Mutating a nanobody against a bacterial cupin

A leucine on a loop of the target, a bacterial cupin domain-containing protein, lay against three aromatic side chains of the starting nanobody. All structures and effects on binding described here were computed, not measured.

Target sequence: MTSATVTRWDDLPEEPMRGGITRRFVYSDRLMVAEIRMRKGDVVPAHRHENEQFTYVLTGSMLFLLGEDQTEERLVQAGEIIQLPSNLLHSATALEDVFELDVFNPYRADWVGGDDRYLRSNS

Starting nanobody: QWQLVESGGGLVQAGGSLRLSCTASGFIISGYLTGWYRQTAGNEREWVAFITSRGGTIYADSVKGRFTISRDNAKNTVYLQMNSLKPEDTAVYYCAADDRALGEFSWGQGTPVTVSS

Modelled complex:
């Protein structure tokens, strides 16, 4: 299995998440890349996961709060990348409409298996 | 139910100053990310300044050095001090608070600011 695969974002299912947030993703045994869209005011609540995460903001601005007391602030604007180490508690708020890419290592098994309820509202 | 009520808007000449107030009811404002947006006719709301629960402040580049956000916890109120005002600061200013439980902002009704030349 050495075949390369080309995938178009538009061919992938757009899944609703909490609030107005949506995602599309591709993954392998080790990596996941996700396309995420957020509306102004959308919030990803504080959570942690073993996956290292890079978040590349393509348009808009996001405010991350980091750490157990949620006091370290990082503003991430278009053209910028935040690197989140494994198990760092983090939350994020879209200060404007956001288009961003997340890279995870390893892939988010909870997203694939449907165990990601903290990112999905009951609404 | 969270409510936010803005006040302090009005007409001011370029170079002047104005202080906006946003008073919260139904929640303790210092527990949440809160701040200000502004909107000109035909455009989307754009963020202006935020203050975090721990007192950190963040400003849009267009207002940095001219506007100051602050909070008075005893009055459950957030302020936006706007100095060196320019005609391009003319907008309706909205207070917003980040309801982490609902995953969205709560908004005030807006207070109009007009900066004349």
């Amino acid at each position: 299995m050495t075949s390369a695969t080309v995938t178009r974002w538009d061919d992938l299912p757009e899944e609703p998440m909490r609030g107005g947030i949506t995602r599309r993703f591709v993954y392998s045994d080790r990596l996941m890349v996700a396309e995420i869209r957020m509306r102004k005011g959308d919030v990803v609540p504080a959570h942690r996961h073993e996956n290292e995460q890079f978040t590349y903001v393509l348009t808009g601005s996001m405010l991350f709060l980091l750490g157990e007391d949620q006091t370290e602030e990082r503003l991430v604007q278009a053209g910028e990348i935040i690197q989140l180490p494994s198990n760092l508690l983090h939350s994020a708020t879209a200060l404007e409409d956001v288009f961003e890419l997340d890279v995870f290592n390893p892939y988010r098994a909870d997203w694939v298996g449907g165990d990601d309820r903290y990112l999905r509202s009951n609404s | 139910q969270w409510q936010l009520v803005e006040s302090g808007g009005g007409l001011v000449q370029a170079g002047g100053s104005l202080r906006l107030s946003c008073t919260a009811s139904g929640f303790i404002i210092s527990g949440y990310l809160t701040g200000w947006y502004r909107q000109t006719a035909g455009n989307e709301r754009e963020w202006v300044a935020f203050i975090t629960s721990r007192g950190g402040t963040i400003y849009a580049d267009s207002v940095k050095g001219r506007f100051t956000i602050s909070r008075d916890n005893a009055k459950n109120t957030v302020y936006l001090q706007m100095n060196s005002l320019k005609p391009e600061d003319t907008a309706v200013y909205y207070c917003a608070a980040d309801d982490r439980a609902l995953g969205e902002f709560s908004w005030g009704q807006g207070t109009p600011v007009t900066v004349s030349s």

That leucine was L95, numbering sequentially along each chain rather than by an antibody scheme, and its partners were the binder's Y37, W47 and F50. The binder's CDR1 and CDR2 loops met target L63, T71, E73 and T93, while CDR3 reached target R18, G41, V43 and T93. Each candidate was made by mutating the working design, the best nanobody so far.

The first candidate combined R100→Y and F105→Y in CDR3. R100 had rested on target V43 and hydrogen-bonded to target T93 and, through its backbone, R18, while F105 lay against target G41 and T93. The result was a large predicted loss. No reliable binding pose emerged, and neither tyrosine could be blamed separately.

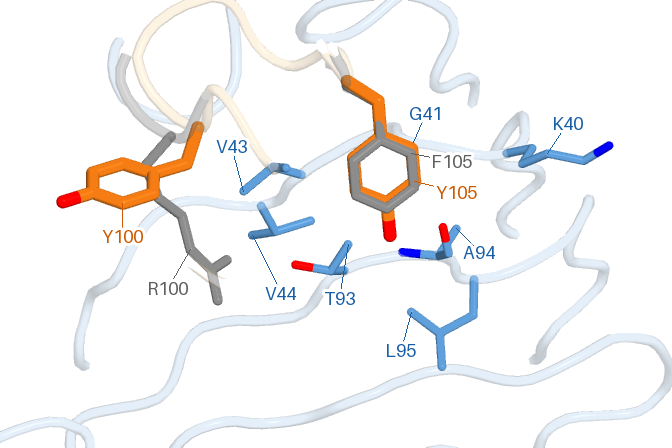
R100→Y and F105→Y overlaid on the earlier pose, with old side chains gray, new ones orange, and target residues, including G41, V43 and T93, blue. Dashes in these pictures mark polar contacts in a single prediction; the text goes by what most predictions agree on, which may be fewer bonds.

Next came G56→Y, at a CDR2 glycine that grazed target E73. Predicted affinity was lower. The nanobody could not be placed with confidence, so a lack of room for the ring was only a possible explanation.

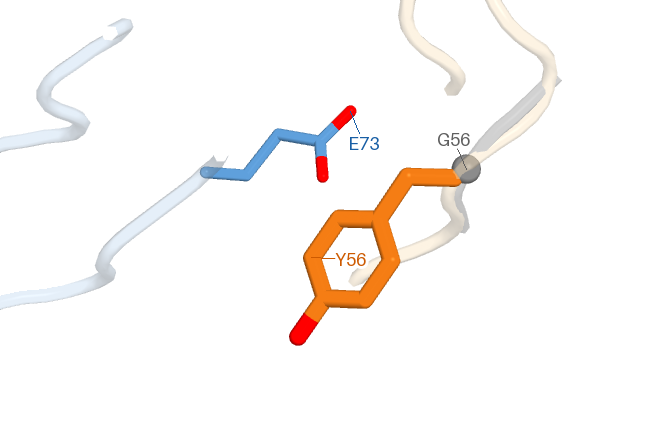
G56→Y beside target E73.

E104→R reversed the charge of a CDR3 residue in faint contact with target G41 and V43. It was predicted to destabilize the complex greatly. The pose became uncertain, leaving no contacts to explain why.

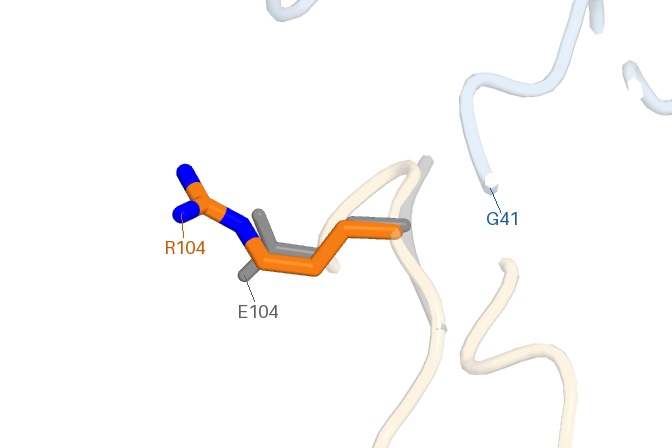
E104→R overlaid on the earlier pose, near target G41.

F50→W enlarged the CDR2 ring that sat against target L95. Predicted affinity fell sharply. No dependable pose was found, but the larger indole may have crowded a leucine already flanked by aromatic rings.

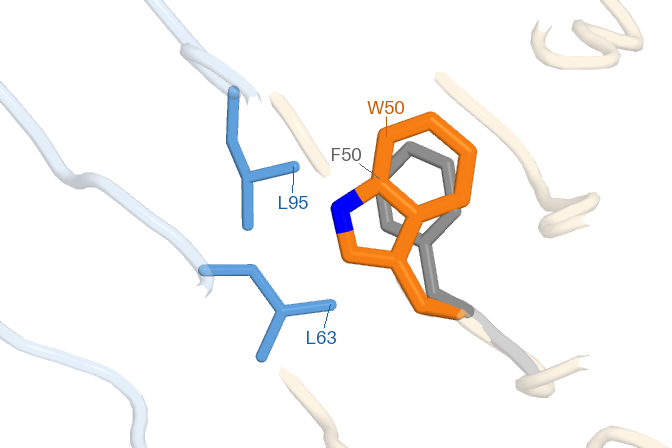
F50→W overlaid on the earlier pose, with target L63 and L95.

Another candidate paired F50→D with I58→L, changing the residues that touched target L95 and L63, respectively. A large predicted loss followed, with no trustworthy pose. A carboxylate against leucine would plausibly be costly, although its effect was not isolated.

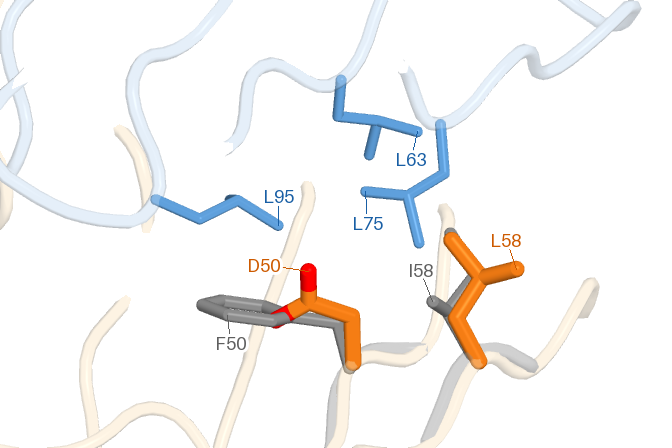
F50→D and I58→L overlaid on the earlier pose, with target L63, L75 and L95.

I58→L was then combined with A101→Q. The isoleucine had leaned on target L63, and the alanine's backbone had hydrogen-bonded to target R18. Predicted affinity was much lower. The binding geometry was unresolved, and either mutation could have been responsible.

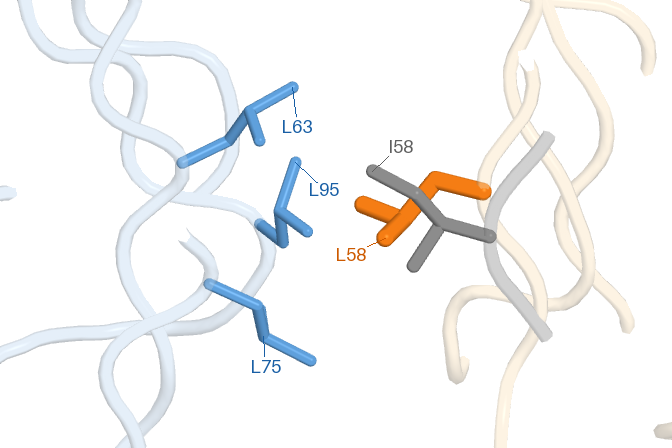
I58→L among target L63, L75 and L95.

D98→L replaced a CDR3 aspartate that hydrogen-bonded to target T93. It was predicted to stabilize the complex and entered the working design. The leucine packed against target V43 and T93, and binder W47 gained contact with target S61. Binder L33 and F105 lost their contacts with T93, and binder G103 lost its backbone hydrogen bond with V43. Valine and threonine both offer methyl groups, so this spot probably suited a nonpolar side chain better than a charge that had to shed water.

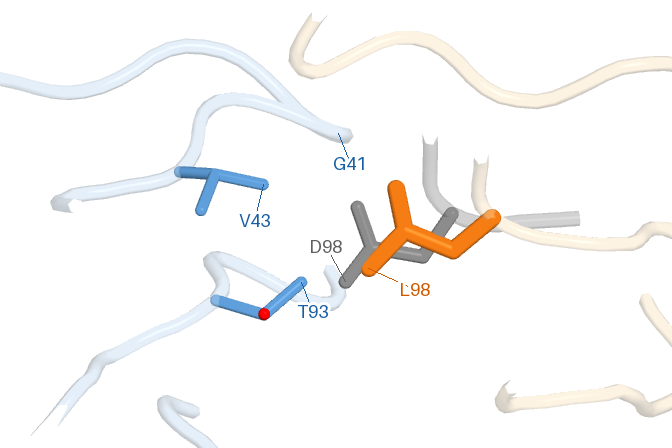
D98→L with target G41, V43 and T93.

L102→S and E104→G changed two CDR3 residues, the first without a steady partner and the second just brushing target G41. The pair gave a predicted loss. Contacts at both positions were unchanged and did not explain it, though a more flexible loop might have contributed.

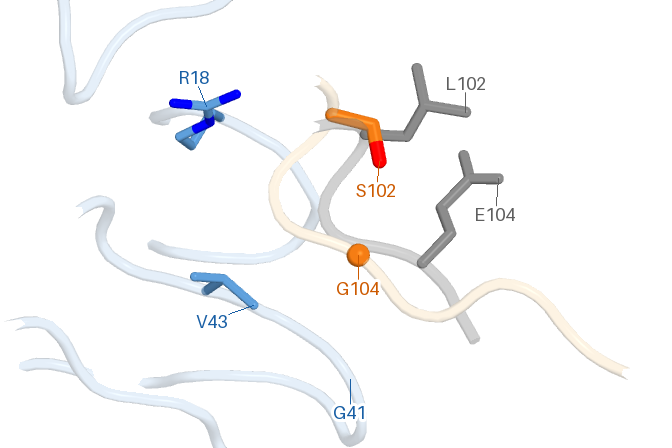
L102→S and E104→G with target R18, G41 and V43.

In CDR1, L33→Y replaced a leucine resting on target L63. The complex was predicted to be strongly destabilized. No clear pose remained, perhaps because tyrosine was too bulky or polar for this meeting of two leucines.

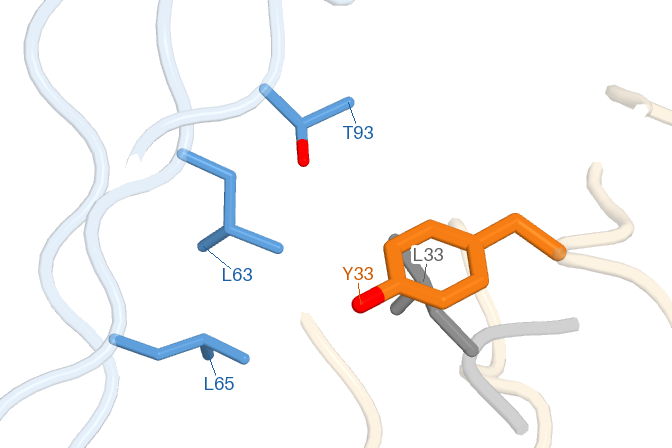
L33→Y near target L63, L65 and T93.

G56→S and I58→L altered the CDR2 glycine near target E73 and the isoleucine on target L63. Predicted affinity was lower. Serine still only grazed E73, while leucine touched target L63 and L75, so the contacts gave no evident cause. All three candidates containing I58→L had fared poorly, hinting that isoleucine's shape mattered, but each carried a second mutation.

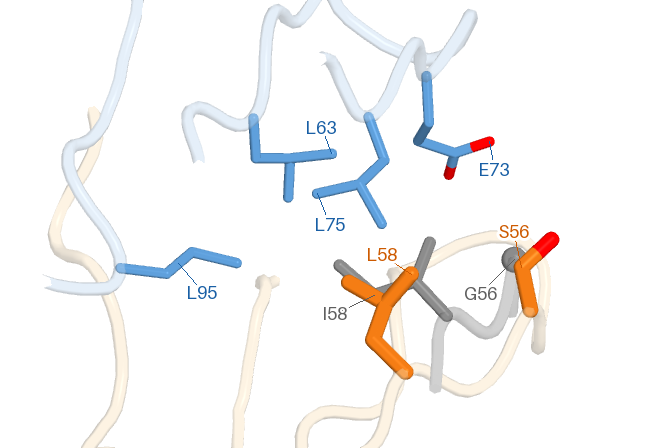
G56→S and I58→L with target L63, E73, L75 and L95.

G103→S added a small side chain where CDR3 skimmed target G41, D42 and V43. This brought a predicted gain and was kept alongside D98→L. Serine retained those light contacts and also reached target R18 and G19. Binder I58, L98 and F105 gained packing on target E73, G41 and K40, respectively, while binder R45 lost a backbone hydrogen bond to K40. Serine may have steadied the loop and seated its neighbors better.

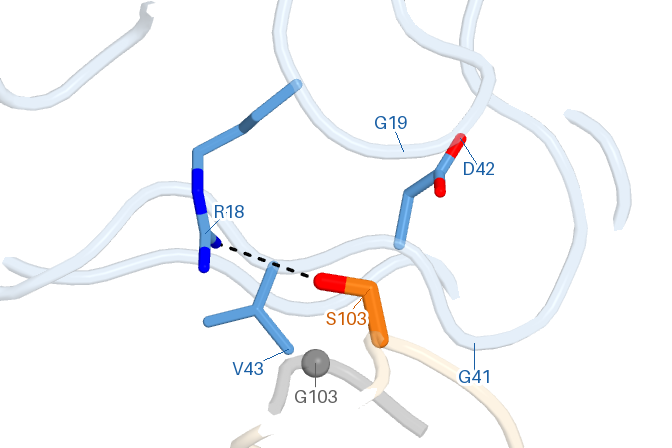
G103→S with target R18, G19, G41, D42 and V43.

F105→S removed the CDR3 ring that now lay against target K40 and G41. It was predicted to destabilize the complex. Serine found no lasting partner, and among other shifts, binder L98 lost target V43, binder I58 lost target E73 and L75, and binder R100 approached the like-charged target R39. The ring probably supported packing beyond its own contacts.

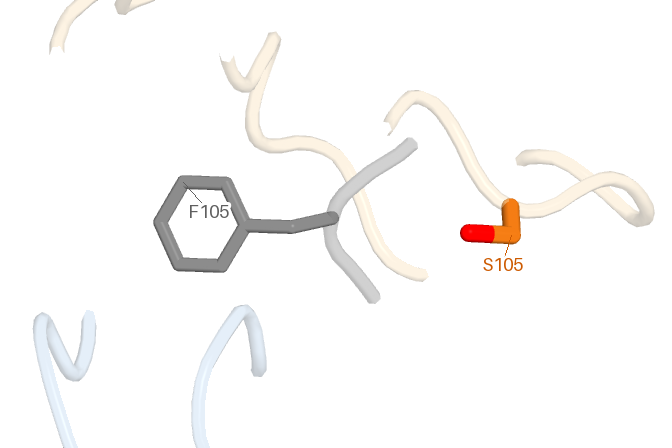
F105→S, with the old binder overlaid on the new pose.

F105→N put an amide in place of the same ring on target K40 and G41. Here too, predicted affinity was lower. Asparagine hydrogen-bonded to the backbone of K40, but binder L98 again lost target V43. One polar bond apparently could not replace a broad nonpolar surface.

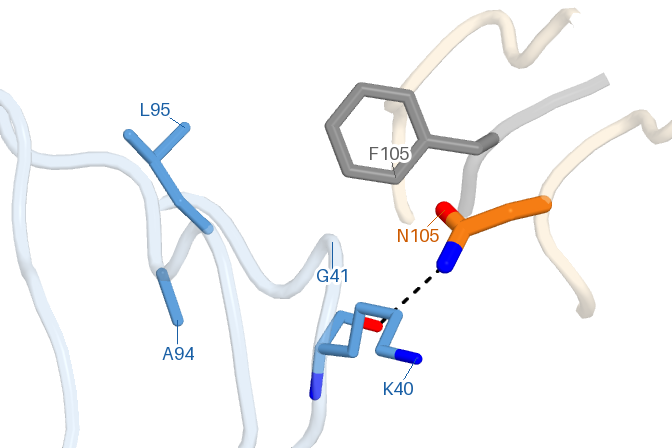
F105→N with target K40, G41, A94 and L95.

R54→H and G56→H changed the CDR2 arginine lying on target T71 and the glycine beside target E73. The predicted loss was large. H54 kept the T71 contact, and H56 both packed against and hydrogen-bonded to E73, while binder I58 lost its contact with that glutamate. The contacts did not explain so large a loss. Every candidate replacing G56 had lost ground, so glycine's backbone freedom may have mattered.

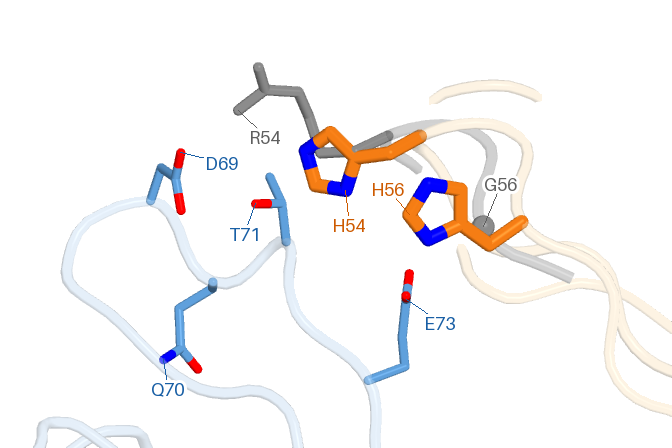
R54→H and G56→H with target D69, Q70, T71 and E73.

R100→E and E104→R swapped two CDR3 charges, at residues that by then only lightly touched target R18 and G41, respectively. Predicted affinity was higher, and both mutations joined the working design. E100 made a backbone hydrogen bond to R18, and R104 bonded backbone to backbone with G41. Glutamate may have suited the positive R18 better than arginine did, but neither mutation could be credited alone. E104→R by itself had caused a large predicted loss in the starting nanobody, so its effect apparently depended on R100→E, the earlier CDR3 mutations, or both.

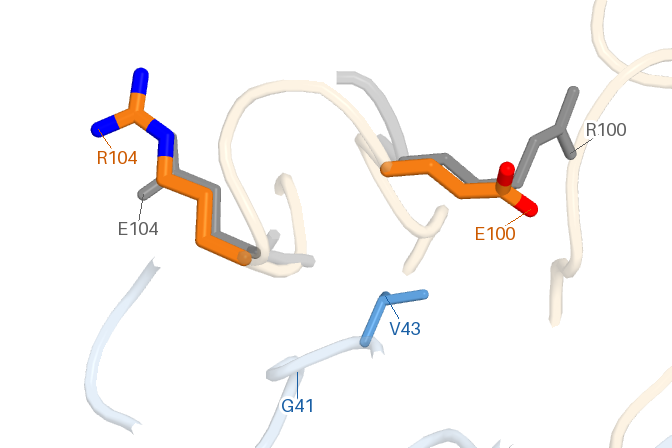
R100→E and E104→R with target G41 and V43.

A101→D introduced an acid at a CDR3 alanine in slight contact with target R18. Predicted affinity was essentially unchanged, and alanine was retained. Aspartate also only brushed R18, suggesting that the opposite charges formed no useful pair.

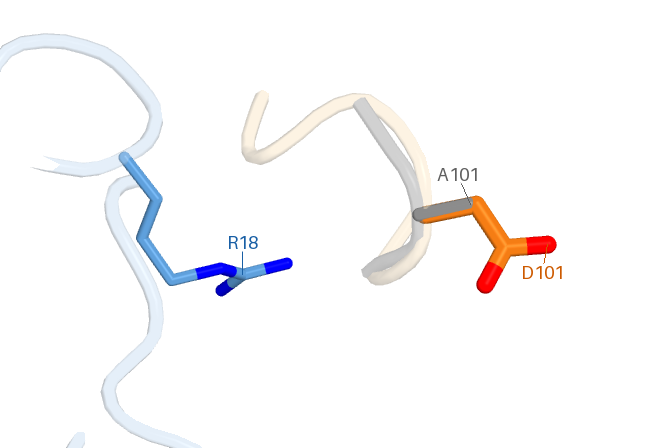
A101→D beside target R18.

The best design overall carried D98→L, R100→E, G103→S and E104→R. It showed a large predicted gain over the start and a confidently modelled interface.

Final nanobody: QWQLVESGGGLVQAGGSLRLSCTASGFIISGYLTGWYRQTAGNEREWVAFITSRGGTIYADSVKGRFTISRDNAKNTVYLQMNSLKPEDTAVYYCAALDEALSRFSWGQGTPVTVSS

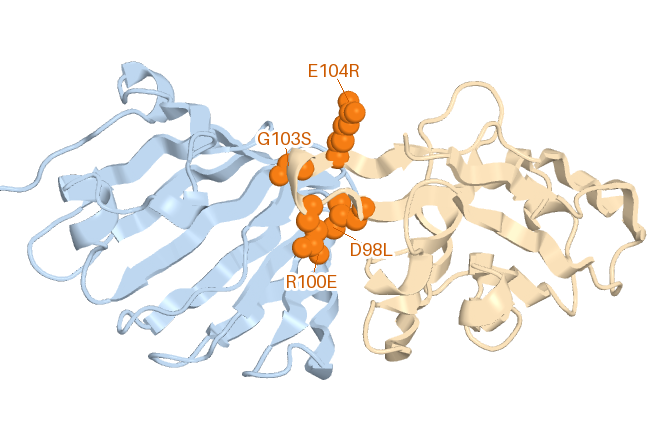
The final complex, with the target pale blue, the binder pale orange, and side chains that differ from the start as orange spheres.

The predictions favored a binder that kept aromatic Y37, W47 and F50 around target L95, and aliphatic L33 and I58 on target L63. Binder F105 and W107 supplied rings against target K40, and binder R54 rested on target T71. In CDR3, they favored nonpolar leucine at 98 against target G41, V43 and T93, and a small polar serine at 103, which hydrogen-bonded to target R18 in the final model. Glutamate at 100 and arginine at 104 were favored as a pair, each bonding through its backbone. The predictions argued against larger rings at binder positions 33 and 50, replacing the glycine at 56, and small polar residues at 105.